# Worked Problems in Nanobody Design Against a Zeta Toxin Family Protein

The target is a zeta toxin family protein from Bacillales.

Target sequence: MNFIPTAVQYQKQSEYVQERKVLHSLIIDRNTINRVSKTPASAVLTAGGSGSGKSFFVNEFFLNSTEENYVLIDSDNIKEELPEYVEAVKNKNLDAADIVHKESGHIADSLLQFCISNSYSFIYDGTMSNYEKYDTLITNLKKSQFNISALYVDIDVDVALGRALTRAQVTGRAVPEHVIKETNLMSAKTFHKLFSRFDEAILFNNSKTIGSKDSMSPFAIKEHRKIKPVNFEEYQLFLQKVNS

Starting nanobody, the first template, numbered sequentially along the chain: QVQLVESGGGVVQTGDSLMLSCTVSGHNFSKYDLGWFRQTPRKQREFVAAIGSVLRYRIYGNSVKGRFTVSRDNAKNMVYLRMNSLKPEDTAVYFCAVNVPGAGNLMKPESYNYWGQGTQVTVSS

The two are predicted to dock like this:
């Protein structure tokens, strides 16, 4: 490691220094401007491994709508609001994401808690690969009277690896192969384990050309307690992954 | 038996806005997926927009993204298509359609079980 992470640089005794706390508050304020408390507020939890293309589906189905004014909680987007990331990218530093990774995660967690505490509707953009983290989150959301919806994006792991390689060549940022493989599998298993706890869910497969008519059709939906397969072949592929 | 009736069509000028409505008869409206299609002479039906029952997810055709908005009112059994920044190329008969949940690609006409009679939208230069 030939850099000092900003989470190390700007913390003393596990507390961010005052100037950095001010930056965190500014980032939270910018991400929550014009939001209104609701009861029930809506939480959309994303699921799918690294390289699955979840951001495309979030943009197409939720952020291009005039219906709900969601706060987007995405630690990758938060990195772009940190000056060390902006400078590192400007200098074509391949460690740009790693320099701010932990701090962007801390800010995302603060933003999430801020939304829950204020009953602001949000999209939590994550892989859903950690069962305990998401089980606890869902419990807290239920206590705060949120409607809980989930968006799962499945992808064949070899397609995800290929897309990640292409993206690294363009952006200079690489996701380790083992992370892609692990999150691909664990997001499916975790999503399936938590399935009964979502009020609604919709499942897409993004193994084909992104944005094609096949990719824009869900392979399954959930209403209350029932799953309704839409594309039986893609649903069987998902179940094979879950049971592997 | 599901019946669909479109309304709100008419003649407008380029740049105008128009809202189409579709009233859907029957029980279980909240469980239906709903679509809007359009057809011009000499062409097959073109996908315009769809709104799902689950999560109210929305899909738009490329030619209408950013200009059209689909919405639904489950209490009134209605689906809407708000069309902004209309162009002469939007001139068509607009159809609403229902997909009974279970299977299908909402962008494909063959996924829809019931169709309305259509309403004409004409956009003048």
């Amino acid at each position: 490691m030939n850099f000092i992470p900003t989470a190390v640089q700007y913390q003393k005794q596990s507390e961010y220094v005052q100037e950095r706390k001010v930056l965190h508050s500014l980032i939270i304020d910018r991400n929550t401007i014009n939001r209104v408390s609701k009861t029930p507020a809506s939480a959309v939890l994303t699921a799918g491994g690294s390289g699955s293309g979840k951001s495309f589906f979030v943009n197409e189905f939720f952020l291009n709508s005039t219906e709900e004014n969601y706060v987007l909680i995405d630690s990758d987007n938060i990195k772009e609001e940190l000056p060390e990331y902006v400078e590192a990218v400007k200098n074509k530093n391949l460690d740009a994401a790693d320099i701010v990774h932990k701090e962007s995660g801390h800010i995302a967690d603060s933003l999430l808690q801020f939304c829950i505490s204020n009953s602001y509707s949000f999209i939590y953009d994550g892989t859903m690969s950690n069962y305990e983290k998401y089980d606890t989150l869902i419990t807290n959301l239920k206590k705060s009277q949120f409607n809980i919806s989930a968006l799962y994006v499945d992808i064949d792991v070899d397609v995800a690896l290929g897309r990640a390689l292409t993206r690294a060549q363009v952006t200079g940022r690489a996701v380790p192969e083992h992370v892609i493989k692990e999150t691909n599998l664990m997001s499916a298993k975790t999503f399936h384990k938590l399935f009964s706890r979502f009020d609604e869910a919709i499942l897409f497969n993004n193994s084909k050309t992104i944005g094609s008519k096949d990719s824009m059709s869900p392979f399954a939906i959930k209403e209350h307690r029932k799953i309704k397969p839409v594309n039986f072949e893609e649903y069987q592929l998902f179940l094979q992954k879950v049971n592997s | 038996q599901v019946q669909l009736v479109e309304s709100g069509g008419g003649v407008v000028q380029t740049g105008d806005s128009l809202m189409l409505s579709c009233t859907v008869s029957g029980h279980n409206f909240s469980k239906y997926d709903l679509g809007w299609f359009r057809q011009t002479p000499r062409k097959q039906r073109e996908f315009v927009a769809a709104i799902g029952s689950v999560l109210r997810y929305r899909i738009y055709g490329n030619s209408v993204k950013g200009r059209f908005t689909v919405s639904r009112d489950n209490a009134k059994n209605m689906v809407y298509l708000r069309m902004n920044s209309l162009k002469p190329e939007d001139t068509a008969v607009y159809f609403c359609a229902v997909n009974v949940p279970g299977a299908g690609n909402l962008m494909k006409p063959e996924s829809y079980n019931y169709w309305g009679q259509g309403t004409q939208v004409t956009v003048s230069s």

Every structure and outcome below is computed by a structure prediction model, and none has been tested at the bench.

1. Does the pair of swaps Y57L and G104S favour binding or disfavour it? Y57 sits in CDR2 of the binder and G104 in CDR3. The template has no reliable placement on the target, so neither residue has contacts to describe. Y57L trades an aromatic ring with a hydroxyl for a smaller, purely greasy side chain, and G104S adds a small polar group. Prediction: Disfavours it. The candidate ranks below the template, which stays as it was. It has no trustworthy placement either, so contacts cannot explain the drop or divide it between the swaps.

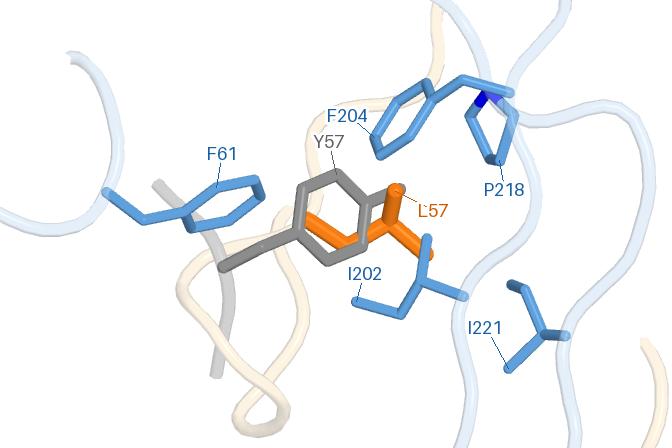
Close-up of Y57L, with the old side chain in gray, the new one in orange and the target's F61, I202, F204, P218 and I221 in blue. Each close-up shows one of several predicted models, with close polar atoms joined by dashes; only those that persist from model to model count as bonds in the text.

2. Would Y57H with G102Y strengthen how the binder grips the target? Position 57 is again in CDR2, and G102 is in CDR3. The template is still the starting design, with no dependable contacts at either site. Histidine keeps an aromatic ring but is smaller and more polar than tyrosine, while G102Y puts a large ring where there was no side chain. Prediction: No, it weakens the grip. The candidate falls below the template, which is kept. The model still cannot settle on a placement, so the cause stays open.

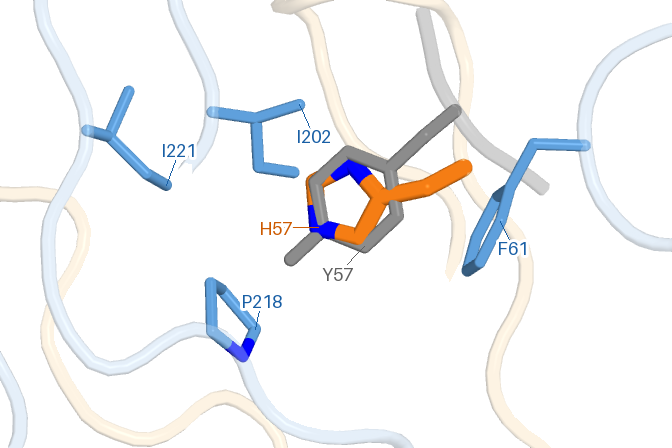
Close-up of Y57H, with the target's F61, I202, P218 and I221.

3. Weaker or stronger: the binder with K31R and L55N? K31 lies in CDR1 and L55 in CDR2, and neither has a dependable contact in the template. K31R keeps the positive charge, whereas L55N replaces a greasy side chain with a polar one. Prediction: Weaker. The template survives unchanged. With no reliable placement before or after, the contacts say nothing about which swap matters.

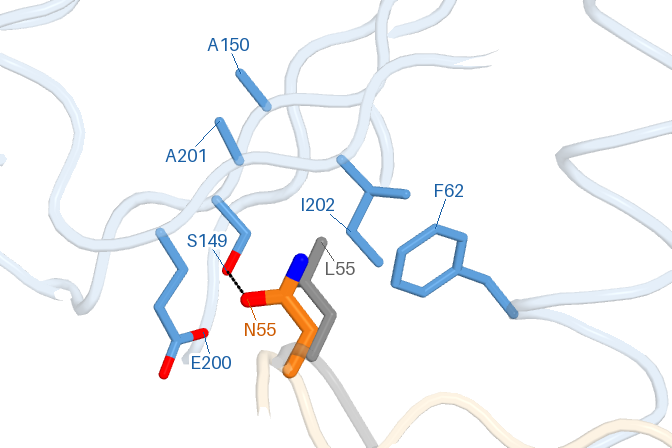
Close-up of L55N, with the target's F62, S149, A150, E200, A201 and I202.

4. Does G52S favour binding or disfavour it? This is a single swap in CDR2, giving a residue with no side chain a small hydroxyl-bearing one. G52 has no dependable contact in the template. Prediction: Favours it, by a large margin. The candidate becomes the new template, and the model now places the binder confidently. S52 itself makes no lasting contact with the target, so direct touch does not explain the gain. One possible inference is that serine leaves the loop less floppy than glycine does.

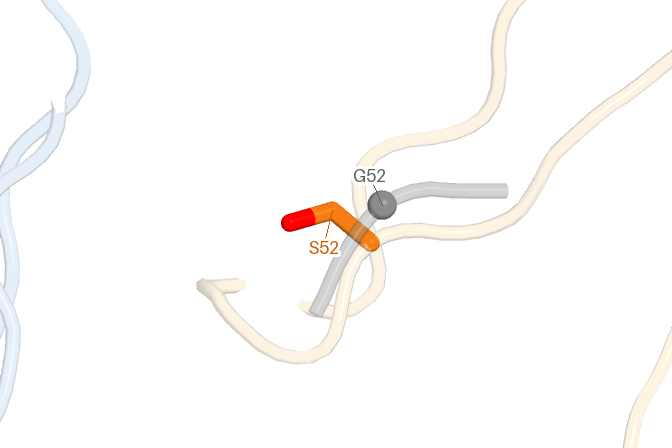
Close-up of G52S, with no target residue close enough to be drawn.

5. Would A103L strengthen how the binder grips the target? A103 is in CDR3, where its small side chain rests against the target's I221 and K228. Leucine is bulkier and greasier. Prediction: No, binding stays roughly where it was. The template is retained. L103 meets the same two target residues, and the binder's K31 gains a salt bridge with the target's E223. The extra bulk appears to find no new partner, and the added salt bridge brings no clear predicted benefit.

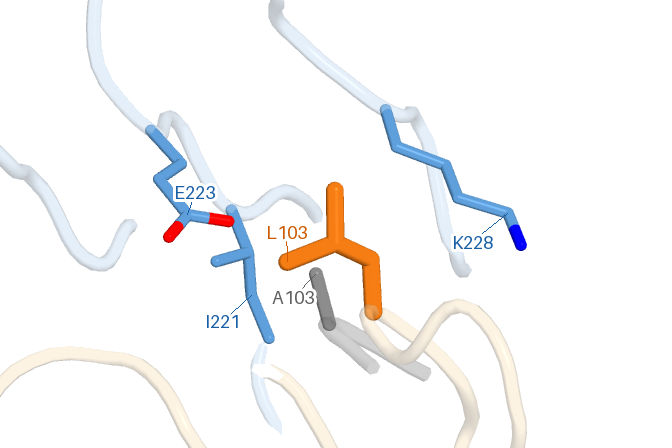
Close-up of A103L, with the target's I221, E223 and K228.

6. Weaker or stronger: the binder with V54I and R56S? Both positions are in CDR2. In the template, V54 lies against the target's E200, I202, I221 and E223, while R56 contacts E68 and forms a salt bridge with it. V54I adds a little greasy bulk, and R56S removes a positive charge. Prediction: Weaker, by a large margin. The template stands. The confident placement is gone, so no new contacts can be read. Losing the charge opposite E68 is a plausible contributor, but the two swaps are not separated here.

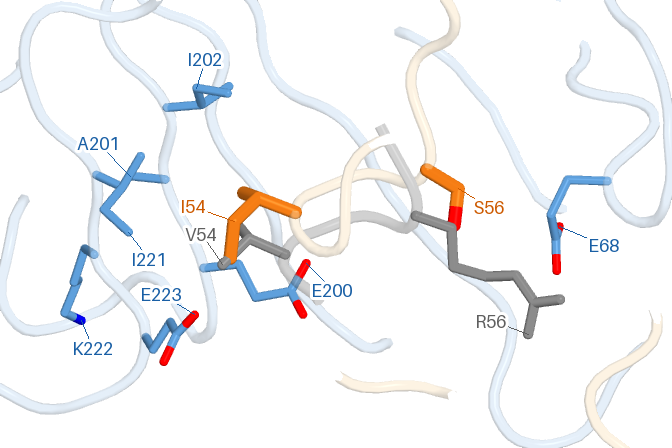
Close-up of V54I and R56S, with the target's E68, E200, A201, I202, I221, K222 and E223.

7. Does S53P together with I59P favour binding or disfavour it? Both sit in CDR2. The template's S53 hydrogen-bonds to the target's E223, and I59 rests against M216. Prediction: Disfavours it, heavily. The template is unchanged, and the candidate has no reliable placement. Proline stiffens the backbone and cannot offer a backbone N-H, so two prolines may well disturb this loop. Which one does more harm is unknown.

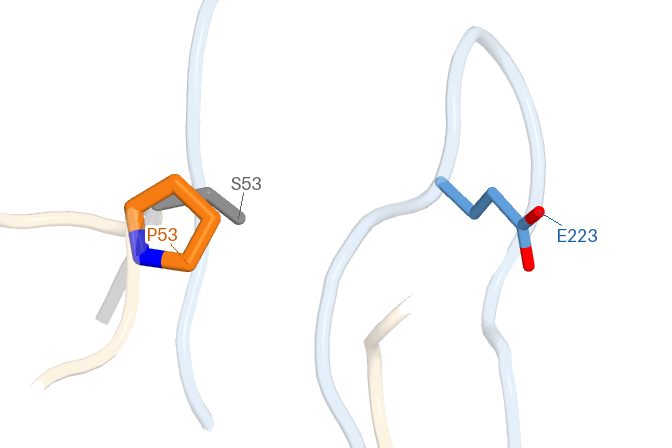
Close-up of S53P, with the target's E223.

8. Would M107Q strengthen how the binder grips the target? M107 is in CDR3, and in the template it leans on the target's K213. Glutamine is of similar length but carries a polar amide. Prediction: Yes, it strengthens binding. The gain is clear, and the swap is carried into the new template. Q107 still touches K213, and its side chain now hydrogen-bonds to the backbone of K213 and to S217. Elsewhere, the backbone bond to the target's K228 passes from G102 to P101, and V54 loses I202. The likely reason is that an amide suits this polar stretch better than a thioether.

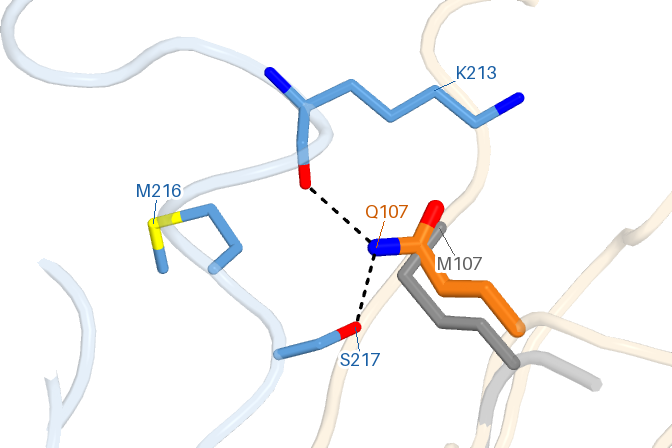
Close-up of M107Q, with the target's K213, M216 and S217.

9. Weaker or stronger: the binder with V54T? In the template, V54 of CDR2 lies against the target's E200, I221 and E223. Threonine has nearly the same shape but swaps a methyl group for a hydroxyl. Prediction: Weaker, by a large margin. The template holds. Yet T54 still meets E200 and I221, adds I202 and hydrogen-bonds to E223. The binder's R56 gains a salt bridge with E67, while R58 loses one with E68. These contacts do not account for so large a fall.

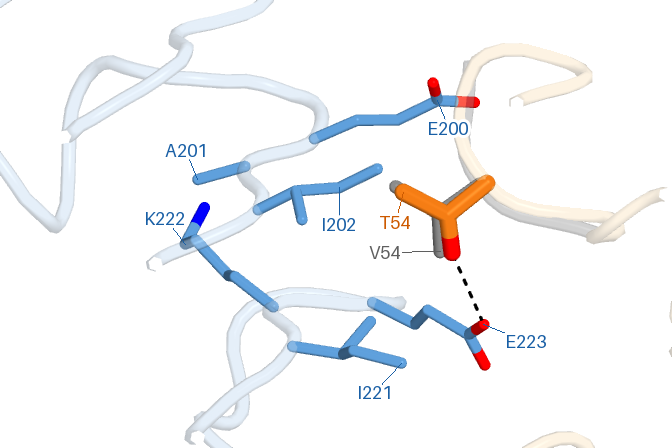
Close-up of V54T, with the target's E200, A201, I202, I221, K222 and E223.

10. Does N105T favour binding or disfavour it? N105 belongs to CDR3, and in the template it hydrogen-bonds to the target's S217. Threonine is also polar, but it is shorter and has no amide. Prediction: Disfavours it, strongly. The template remains in place. T105 has only a slight contact with V230, and the bond to S217 is gone. The binder also loses R58's salt bridge with E68 and Q107's contact with K213. A side chain too short to keep the S217 bond is a reasonable inference.

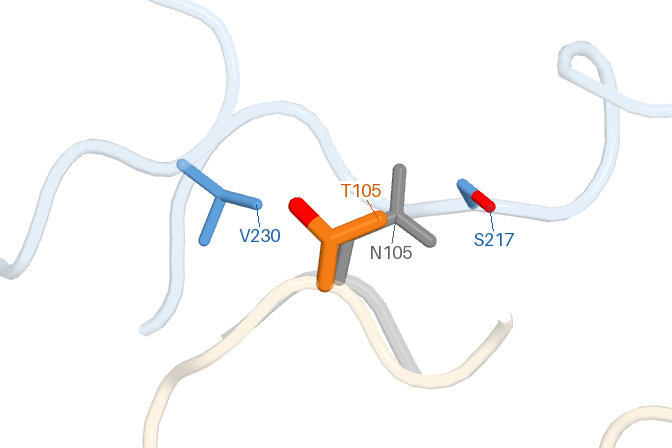
Close-up of N105T, with the target's S217 and V230.

11. Would Y57S with R58D strengthen how the binder grips the target? Both are CDR2 positions. In the template, Y57 lies against the target's F61, I202 and F204 and hydrogen-bonds to the backbone of M216. R58 contacts N64, hydrogen-bonds to its backbone, and forms salt bridges with E67 and E68. Prediction: No, it weakens the grip, and greatly. The template is kept, since the candidate has no dependable placement. One swap removes an aromatic ring from a greasy patch and the other sets a negative charge before two glutamates. Either could hurt, and their shares are not known.

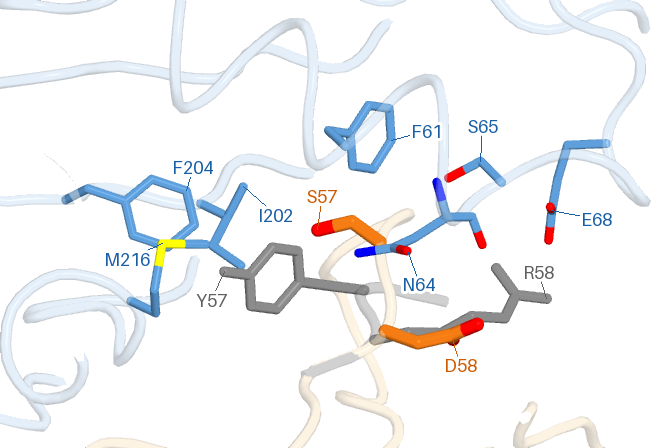
Close-up of Y57S and R58D, the variant laid onto the earlier design's pose, with the target's F61, N64, S65, E68, I202, F204 and M216.

12. Weaker or stronger: the binder with S52G and L55I? Both swaps fall in CDR2, and the first restores the starting design's glycine. In the template, S52 only grazes the target's I221. L55 sits against F61, S149 and I202, and its backbone hydrogen-bonds to E200. Prediction: Weaker, by a large margin. The template is not replaced, and the candidate has no reliable placement. The return of glycine fits the large predicted gain seen when G52S was made alone, so this result cannot show how isoleucine at 55 would fare by itself.

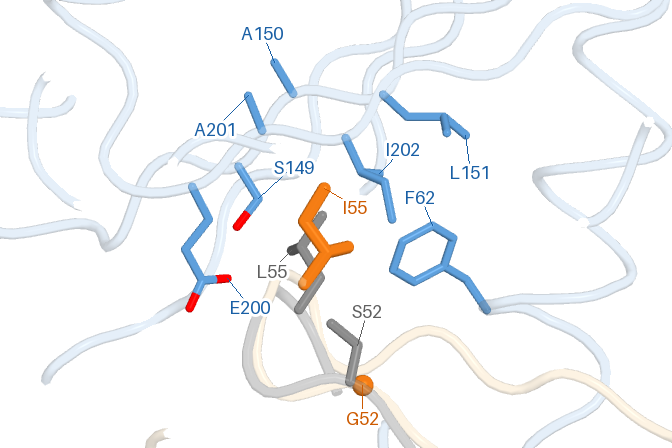
Close-up of L55I and S52G, with the target's F62, S149, A150, L151, E200, A201 and I202.

13. Does L55K favour binding or disfavour it? This swap stands alone at CDR2 position 55, where the template's leucine meets the target's F61, S149 and I202 and its backbone hydrogen-bonds to E200. Lysine is longer and positively charged. Prediction: Disfavours it, by a wide margin. The template carries on, and the candidate loses its confident placement. The likely reason is that a charged side chain is poorly suited to a site lined by F61 and I202.

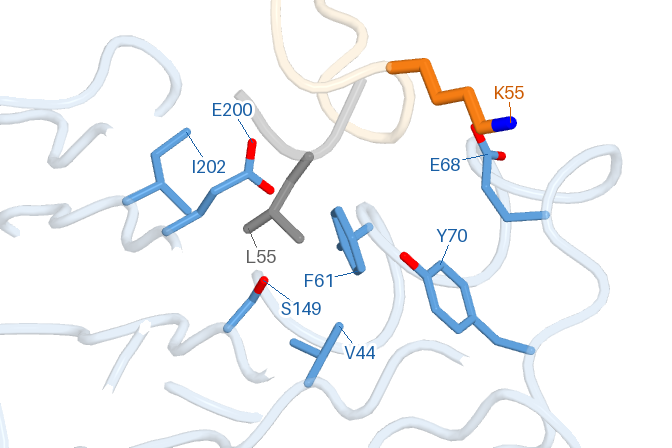
Close-up of L55K, the variant laid onto the earlier design's pose, with the target's V44, F61, E68, Y70, S149, E200 and I202.

14. Would S53N with R56N strengthen how the binder grips the target? Both positions are in CDR2, and their contacts in the current template are light: S53 with the target's E200 and E223, R56 with E68. Asparagine is larger than serine, and it is shorter than arginine and uncharged. Prediction: No, it weakens the grip severely. The template persists, and the candidate has no trustworthy placement. Loss of positive charge near E68 may contribute, but the pair cannot be untangled, and such light contacts do not explain the size of the fall.

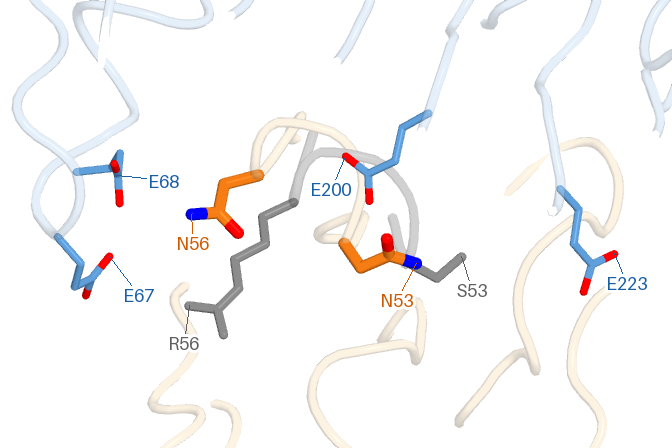
Close-up of S53N and R56N, with the target's E67, E68, E200 and E223.

15. Weaker or stronger: the binder with D33S and K108Y? D33 is in CDR1 and K108 in CDR3, and neither has a lasting contact with the target in the template. D33S removes a negative charge, while K108Y replaces a charged chain with an aromatic ring bearing a hydroxyl. Prediction: Stronger, plainly so. Both swaps enter the new template. Y108 now rests against the target's K213 and hydrogen-bonds to D214, S33 still has no lasting contact, and I59 loses M216. The new contacts point to Y108, though the swaps were not tried apart.

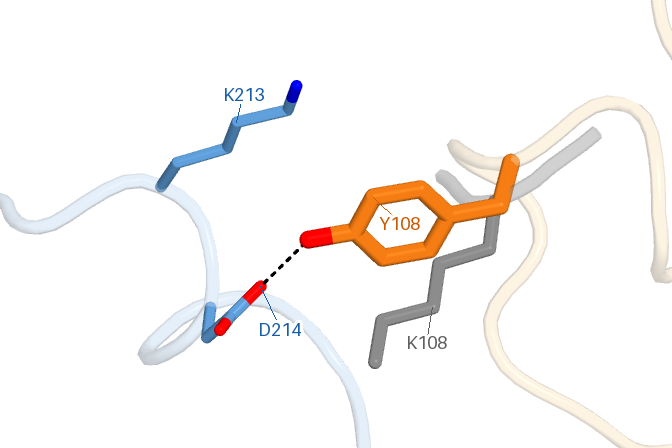
Close-up of K108Y, with the target's K213 and D214.

16. Does S53H together with L55Y favour binding or disfavour it? Both lie in CDR2. In the template, S53 lightly contacts the target's E200 and E223, while L55 meets F61, S149 and I202 and makes its backbone bond to E200. Both new side chains are larger and carry rings. Prediction: Disfavours it, by a large margin. The template stays, and the confident placement disappears. The added bulk may not fit, but the two swaps cannot be judged separately.

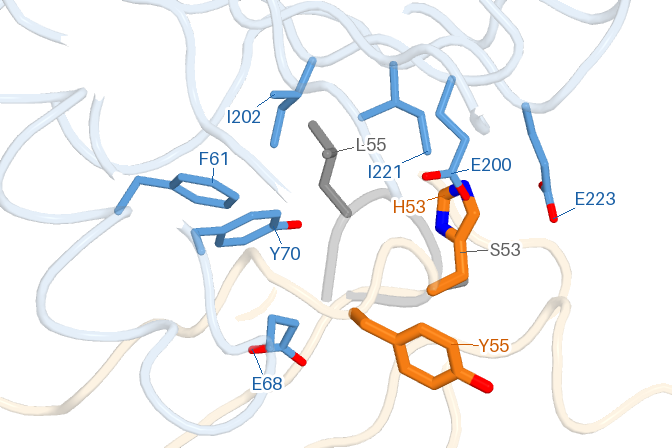
Close-up of L55Y and S53H, the variant laid onto the earlier design's pose, with the target's F61, E68, Y70, E200, I202, I221 and E223.

17. Would I59Y with P101R strengthen how the binder grips the target? I59 is in CDR2 and has only a faint contact with the target's M216. P101 is in CDR3, where its backbone hydrogen-bonds to K228. Prediction: Yes, it strengthens binding, by a clear step. Both swaps are carried forward. Y59 now rests against P218. R101 keeps the backbone bond, lies along K228, and its side chain hydrogen-bonds to the backbone of P229. Y57 loses its bond to the backbone of M216. Longer side chains reaching more of the target is a fair inference, with the credit shared.

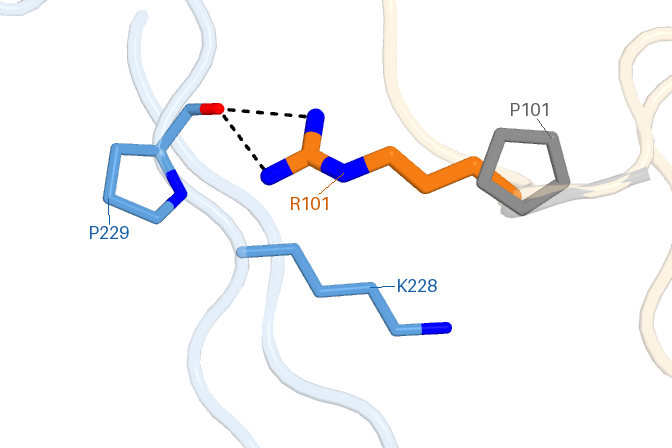
Close-up of P101R, with the target's K228 and P229.

The last candidate is the overall best, predicted to bind far better than the starting design. It carries G52S, M107Q, D33S, K108Y, I59Y and P101R.

Final binder sequence: QVQLVESGGGVVQTGDSLMLSCTVSGHNFSKYSLGWFRQTPRKQREFVAAISSVLRYRYYGNSVKGRFTVSRDNAKNMVYLRMNSLKPEDTAVYFCAVNVRGAGNLQYPESYNYWGQGTQVTVSS

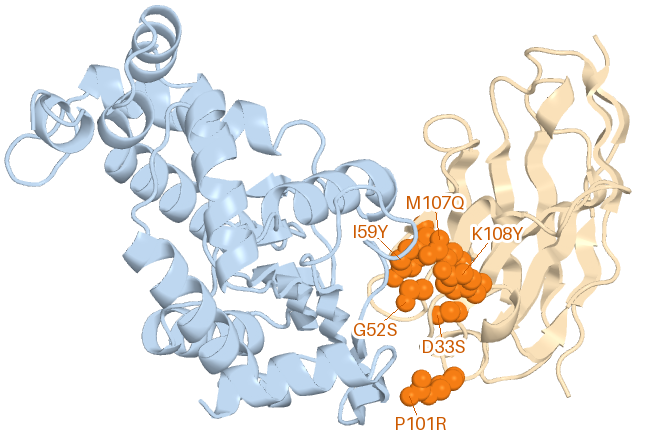
The whole final complex, with the target in pale blue, the binder in pale orange and the side chains that differ from the start shown as orange spheres.

What does this target want from a binder? The predictions favor a CDR2 that joins a greasy centre to a positive flank. L55 sits among the target's V44, F61, A201 and I202, and should stay leucine: lysine alone is predicted to ruin the grip, and asparagine, isoleucine and tyrosine each appear in losing pairs. V54 is also best kept, since even threonine fares far worse, for reasons the contacts leave unclear. Y57 offers an aromatic ring to F61, I202 and F204, and every pair that replaced it lost. R56 and R58 face E67 and E68, so positive charge suits them, although their replacements were tried only in pairs.

The loop's own shape seems to matter too. Serine at 52 is strongly favored over glycine despite touching little, and S53 is safest left alone, as proline, asparagine and histidine all came in losing pairs. At 59, tyrosine belongs to a winning pair and proline to a losing one.

In CDR3, the predictions favor polar side chains that can hydrogen-bond near K213, D214 and S217: Q107 and N105, with Y108 probably helping. R101 probably adds reach towards K228 and P229, while A103 gains nothing clear from extra bulk. The main things to avoid are charge in the greasy centre, negative charge facing E67 and E68, and prolines in CDR2.